# Nanobody substitutions against a Peptococcus YlxR domain-containing protein

Target sequence: MSKKVPVRTCLACGEKFPKRDLMRIVRTPEGDFHLDPSGKMQGRGAYLCKQSTCLANSVLRKRLQASFKTSVDDDQFAHLLEEVSAYVDQQ

Starting nanobody, numbered sequentially like the target: QVQLQQSGGGLVQAGGSLRLSCAASGRTSITFLMGWFRQAPGKEREFVGGINLALDKPTYADSVRGRFTISRDDAKATVYLQMNSLKPEDTAVYYCATSNRVRADWSELDKFIWGQGTQVTVSS

Predicted structure:
Amino acid sequence: MSKKVPVRTCLACGEKFPKRDLMRIVRTPEGDFHLDPSGKMQGRGAYLCKQSTCLANSVLRKRLQASFKTSVDDDQFAHLLEEVSAYVDQQ
Amino acid sequence: QVQLQQSGGGLVQAGGSLRLSCAASGRTSITFLMGWFRQAPGKEREFVGGINLALDKPTYADSVRGRFTISRDDAKATVYLQMNSLKPEDTAVYYCATSNRVRADWSELDKFIWGQGTQVTVSS
Repeated sequence: MSKKVPVRTCLACGEKFPKRDLMRIVRTPEGDFHLDPSGKMQGRGAYLCKQSTCLANSVLRKRLQASFKTSVDDDQFAHLLEEVSAYVDQQ
Repeated sequence: QVQLQQSGGGLVQAGGSLRLSCAASGRTSITFLMGWFRQAPGKEREFVGGINLALDKPTYADSVRGRFTISRDDAKATVYLQMNSLKPEDTAVYYCATSNRVRADWSELDKFIWGQGTQVTVSS
């Protein structure tokens, strides 16, 4: 009997992946966005695959805003992407 | 290691148009910045225009503003430089450049990975 693997949708490309293959993004109560590598941070999460075309995709910011129902300014978005870039580079 | 493959370029008469392409391949770093520089013989490499792909925010040198336009095809990992109203002073080797840095400082030439260069010659 096969074990059901959790699946989530990538925020950028809209394709489904096993949850373990995605990066979780969480918005803190202070309104900042962070990468959640452990998956243990409290709060609402959104998921993003590691593909370069997804991470630099022009749609990502709009999808992040829609998912968290908030505006995301240039600084907030750039900071999140700096975290993501550092994480991907260390894998 | 990201590799950049440039295409386009060539000889065109003044007032004409060309489109340059820069396609990224390989791995492993994300390409957040992509842009073009140009270098005429005996001169320093100068910024032409670039785009922050994540912010979808292009920037152009004053000398080309209104004549050159950057566009993108994310599926092909390619950016394009549409060069209109070309002048003889646009003659140069054009280099595309990329960086995994999210925020641009186009003056920091040592932070970029460079394409091989393509000659653009604008005759009168």

All structures and effects described here are unverified predictions from a structural model, not measurements.

## CDR1 near the target's Leu55 and Val88

In the first step, the predicted effect on binding of changing nanobody Ile30 to Arg and Thr31 to Leu was detrimental. Ile30 had rested against the target's Leu55, Ser85 and Val88. Arg kept two of those partners and added hydrogen bonds to Ser85 and a salt bridge to Asp89, while Leu31, like Thr, only grazed the target. Nanobody Phe32 lost target Leu81, which may have outweighed the polar gains. The starting design remained the template, the best so far.

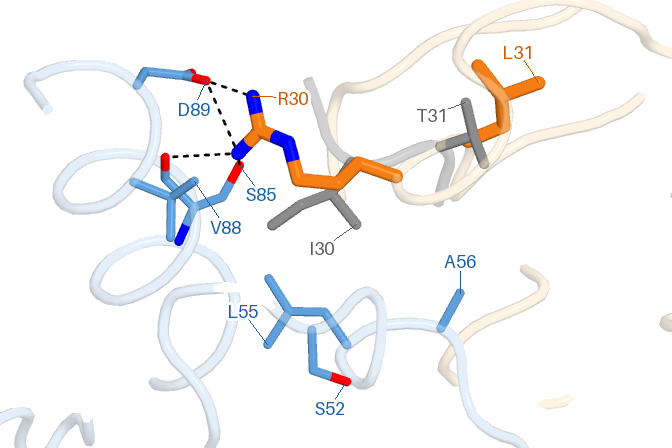
Ile30 to Arg and Thr31 to Leu near target Leu55, Ser85, Val88 and Asp89, with old side chains gray, new ones orange and target residues blue. Each close-up shows one of several predicted models, with close polar atoms joined by dashes; the text counts only contacts that most of the models share.

Computed consequence of Ile30 to Val: roughly preserved binding. The shorter side chain retained only target Leu55, suggesting that the reach to Ser85 and Val88 was dispensable. It was not adopted.

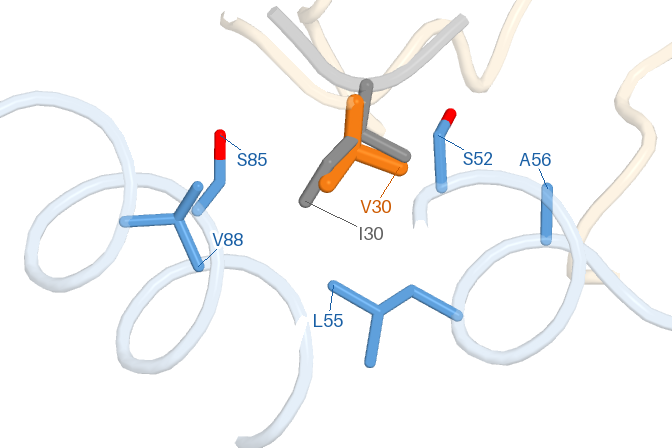
Ile30 to Val near target Leu55, Ser85 and Val88.

Ile30 to His with Asp56 to Leu was predicted to impair binding. His gave up all of Ile's packing for a hydrogen bond to target Asp89, while Leu56 lay against target Ser58 as Asp had. Lost nonpolar contact is a plausible cause, though the substitutions were not separated.

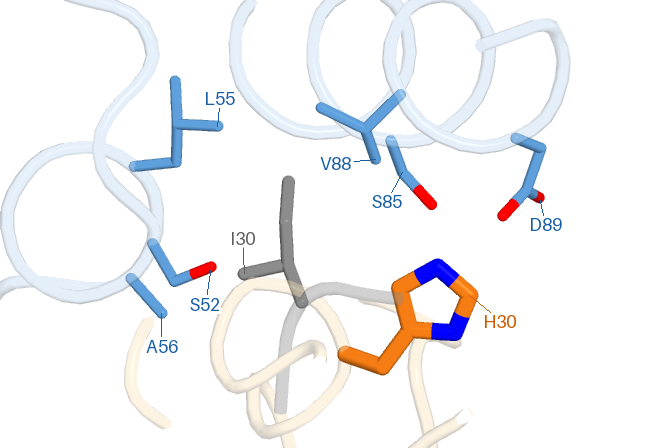
Ile30 to His near target Leu55, Val88 and Asp89.

## CDR2 and neighboring loops around the target's Ala56

Ala54 to Gln with Asn100 to Lys was evaluated for binding, and the prediction was unfavorable. Both original residues had made only marginal contact. Gln hydrogen-bonded to the target backbone from Leu55 to Asn57 and met Ala56, Leu60, Phe77 and Leu81, while Lys formed a salt bridge with target Asp89. These gains do not explain the result, although burying an amide among hydrophobic residues can be costly.

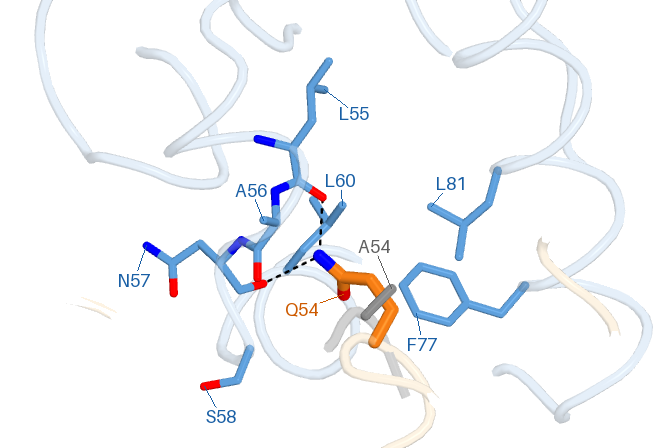
Ala54 to Gln near target Ala56, Leu60, Phe77 and Leu81.

The modelled effect of Leu53 to Asp on binding was severely detrimental. Leu had covered target Ala56, and with Asp the nanobody had no reliable docked position. A carboxylate presumably could not shed its water against so nonpolar a partner.

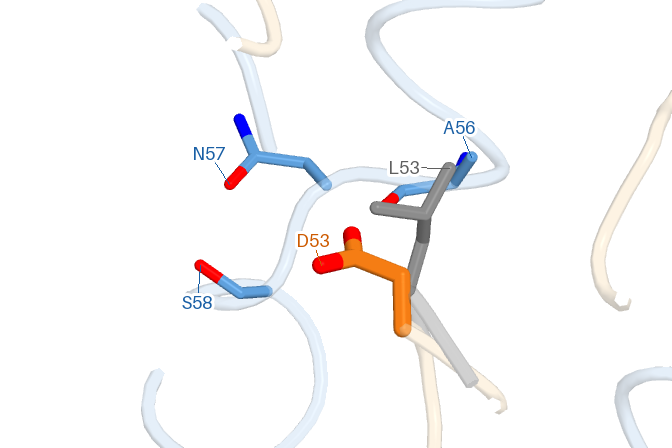
Leu53 to Asp near target Ala56, Asn57 and Ser58.

Predicted consequence of Phe32 to Gly with Ala54 to Ile: greatly weakened binding. No convincing complex emerged. Gly removed the ring that lay on target Ala56 and Leu81, and Ile added bulk beside those same residues, so either could have been responsible.

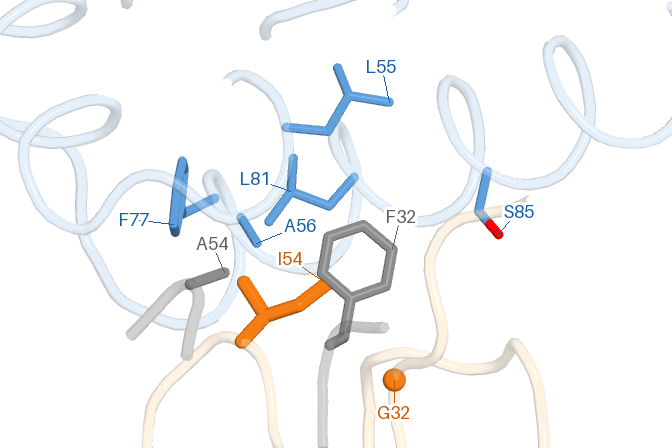
Phe32 to Gly and Ala54 to Ile near target Ala56, Phe77 and Leu81.

Leu53 to Tyr with Arg103 to Gly was expected to impair binding severely. The model could not place this variant with confidence. Tyr put a larger ring at the contact with target Ala56, while Gly removed CDR3's salt bridges to target Asp75 and Glu82 and its packing on Ala78. Their separate costs were unknown.

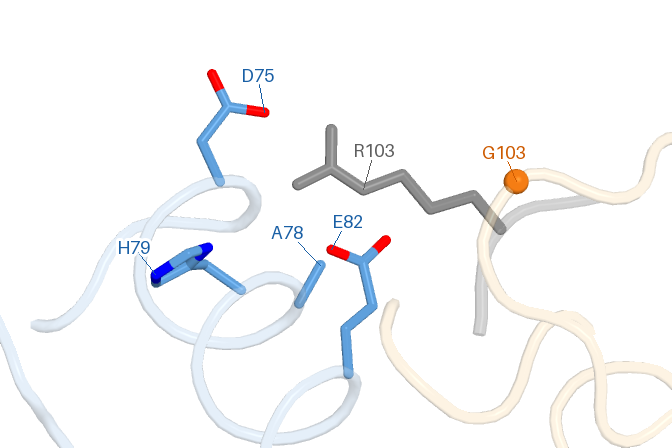
Arg103 to Gly, laid onto the template's pose, near target Asp75, Ala78 and Glu82.

## CDR1 from the rim to the center of the interface

Thr28 to Asn was assessed next, and the computed call on binding was favorable. Thr had only brushed target Val88, whereas Asn settled against it, and the backbone of nanobody Asn100 gained a hydrogen bond to target Ser85. The loops may have seated better along that helix. This variant became the template.

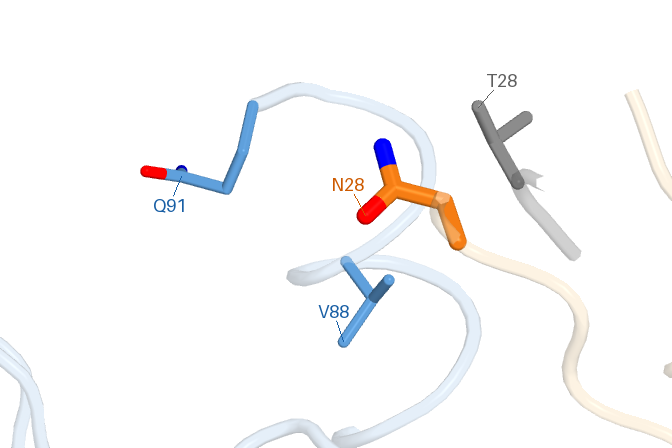
Thr28 to Asn near target Val88 and Gln91.

The predicted effect on binding of Ser29 to Phe with Thr31 to Pro was favorable. Position 29 lost its backbone hydrogen bond to target Ser52, and neither new side chain made much contact. Their neighbors gained instead: Asn28 met target Gln91 and hydrogen-bonded to its backbone, and Ile30 reached target Ser52. Proline restricts backbone motion, so a better-shaped loop is one possible explanation. Both substitutions were carried forward.

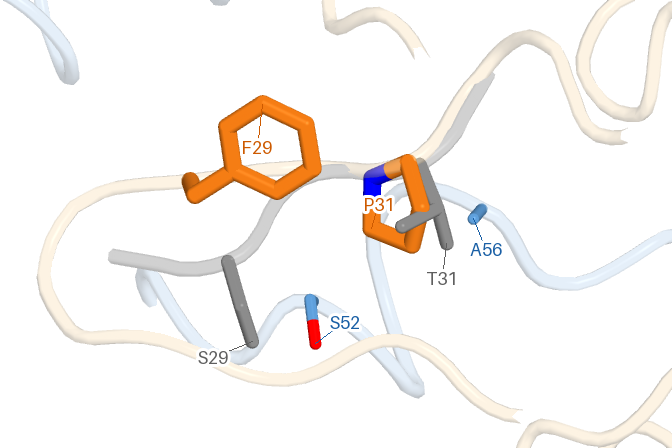
Ser29 to Phe and Thr31 to Pro near target Ser52 and Ala56.

Modelled consequence of Phe32 to Asp: sharply weakened binding. The ring had spanned target Ala56, Leu81 and Ser85, and a short, charged replacement left no dependable pose. This lone substitution suggested that the patch needed a hydrophobic cover.

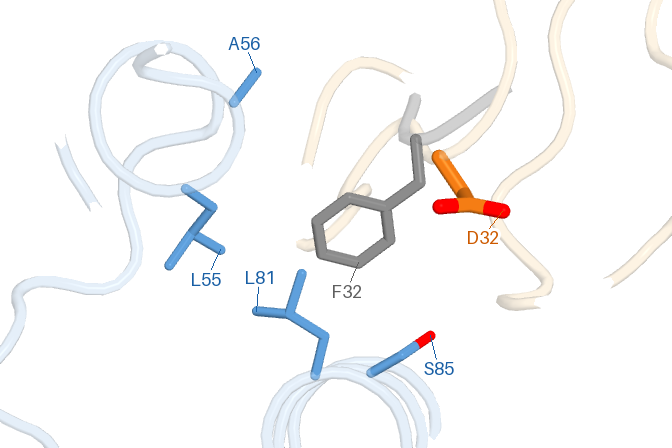
Phe32 to Asp near target Leu55, Ala56, Leu81 and Ser85.

Ile30 to Val with Lys57 to Asn was predicted to improve binding. Val kept Ile's contacts with target Ser52, Leu55 and Val88 and added Ala56. Nanobody Asn57 lost the salt bridge Lys had made with target Asp74 and found no stable partner. Elsewhere, Phe32 reached target Leu55, and Leu53 gained contact with target Ala56 and a backbone hydrogen bond with Ser58. Closer seating may have repaid the lost bridge. Val alone had been neutral on an earlier template, so neither substitution could be credited individually. The pair entered the template.

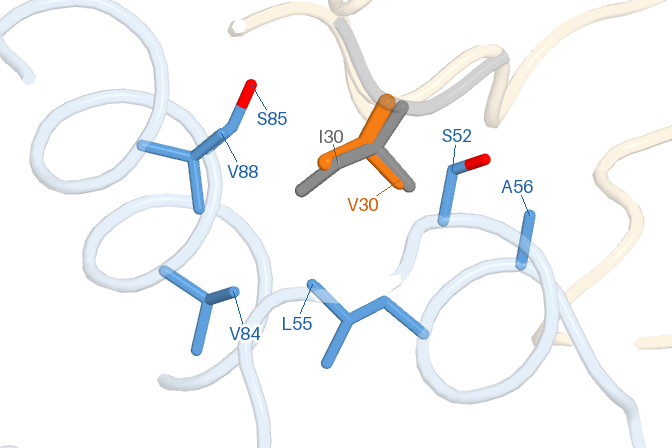
Ile30 to Val near target Ser52, Leu55, Ala56 and Val88.

Asn28 to Arg with Phe32 to Gln was evaluated, and the prediction for binding was strongly unfavorable. Arg preserved Asn's contacts with target Gln91. Gln32 traded the ring's packing on target Leu55, Ala56, Leu81 and Ser85 for a hydrogen bond to Ser85. Position 32 was the likelier cause, in line with the other variants that lacked Phe.

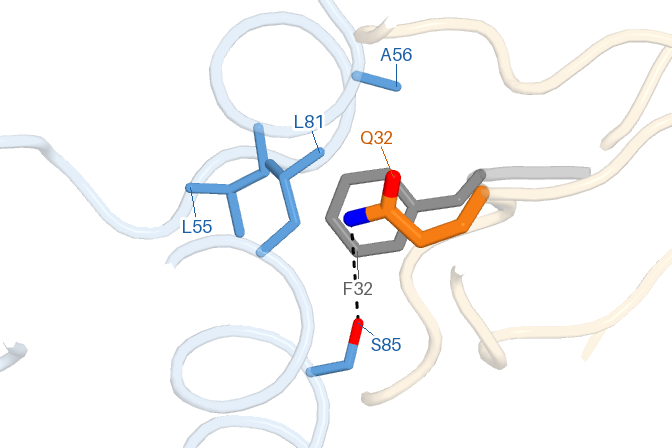
Phe32 to Gln near target Leu55, Ala56, Leu81 and Ser85.

## CDR3 and the loops beside it

The computed effect on binding of Ala54 to Asn with Arg103 to Lys was detrimental. Asn retained the packing Ala now made on target Phe77 and Leu81 and added hydrogen bonds to the backbone of target Leu55 and Asn57. Lys, despite its charge, held neither of Arg's salt bridges to target Asp75 and Glu82. Arg's longer, forked side chain may have been needed to span both.

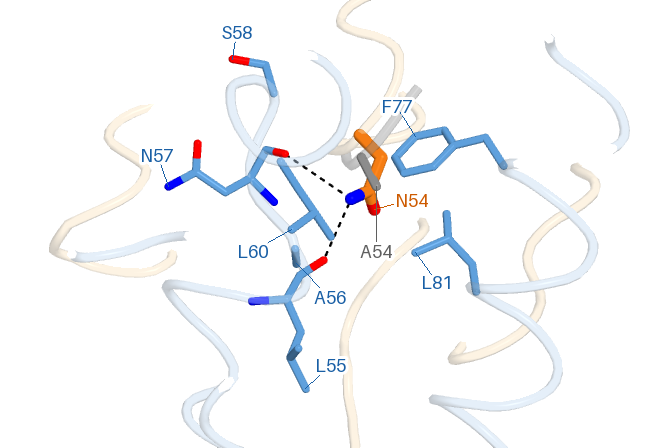
Ala54 to Asn near target Leu55, Asn57, Phe77 and Leu81.

Expected consequence of Asp105 to Pro with Leu109 to Arg: weakened binding. Neither position touched the target consistently, before or after. Contacts shifted elsewhere, with Val30 losing target Val88 and Ala54 losing target Phe77, so any cause was probably indirect, perhaps a reshaped CDR3.

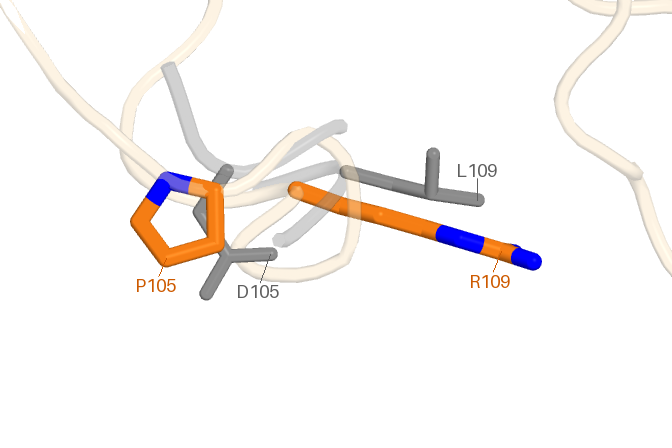
Asp105 to Pro and Leu109 to Arg, with no target residue close enough to draw.

Phe29 to Arg with Asp56 to Leu was predicted to impair binding greatly. Arg only skimmed target Ser52 and Asp89, and Leu56 again kept the contact with target Ser58. Asn28 lost its packing on target Gln91, Phe32 lost target Leu55, and Leu53 lost its backbone hydrogen bond. The substituted residues' own contacts did not explain so large a drop.

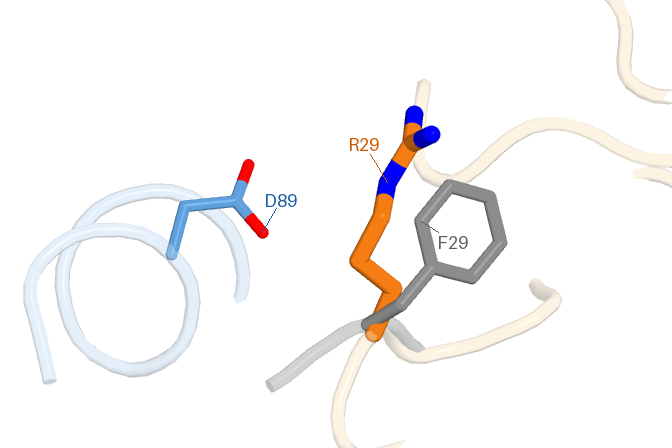
Phe29 to Arg near target Asp89.

Leu53 to Met with Asn100 to Glu was assessed for binding, and the modelled call was unfavorable. Met reproduced Leu's contacts with target Ala56 and Ser58. Glu kept the backbone hydrogen bond to target Ser85 but brought a negative charge near target Asp89. Repulsion was a reasonable suspect, though Met was never tested alone.

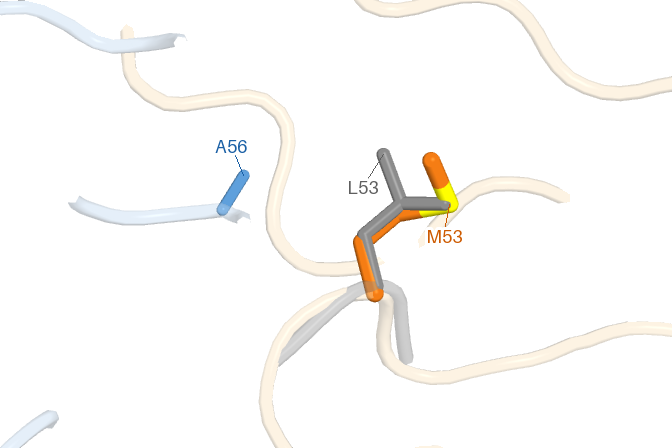
Leu53 to Met near target Ala56.

## The complete interface

The best design combined Thr28 to Asn, Ser29 to Phe, Ile30 to Val, Thr31 to Pro and Lys57 to Asn. It was predicted to bind far better than the starting nanobody, with a confidently modelled interface.

Final sequence: QVQLQQSGGGLVQAGGSLRLSCAASGRNFVPFLMGWFRQAPGKEREFVGGINLALDNPTYADSVRGRFTISRDDAKATVYLQMNSLKPEDTAVYYCATSNRVRADWSELDKFIWGQGTQVTVSS

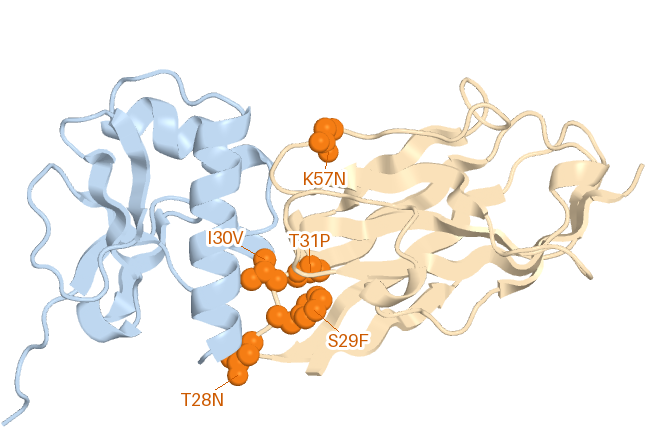
The final complex, with the target pale blue, the nanobody pale orange and side chains that differ from the start as orange spheres.

The predictions favored hydrophobic coverage of the target's Leu55, Ala56, Phe77, Leu81 and Val88. On the nanobody, that meant Phe at 32, Leu at 53, a compact aliphatic residue at 30 and Ala at 54, with Val102 against target Ala78, Leu81 and Glu82. At the edges, they favored Arg103 bridging target Asp75 and Glu82, Asn28 beside target Gln91, and neutral Asn100 near target Ser85. Phe29 and Pro31 were favored as a pair despite little direct contact.

The clearest substitutions to avoid were Asp at 32 or 53. Gly or Gln at 32, larger residues at 54, Leu at 56, a charge at 100 and replacements for Arg103 also appeared only in poorer designs, though always with a second change. Extra hydrogen bonds or salt bridges did not in themselves improve predicted binding, least of all when they displaced nonpolar packing.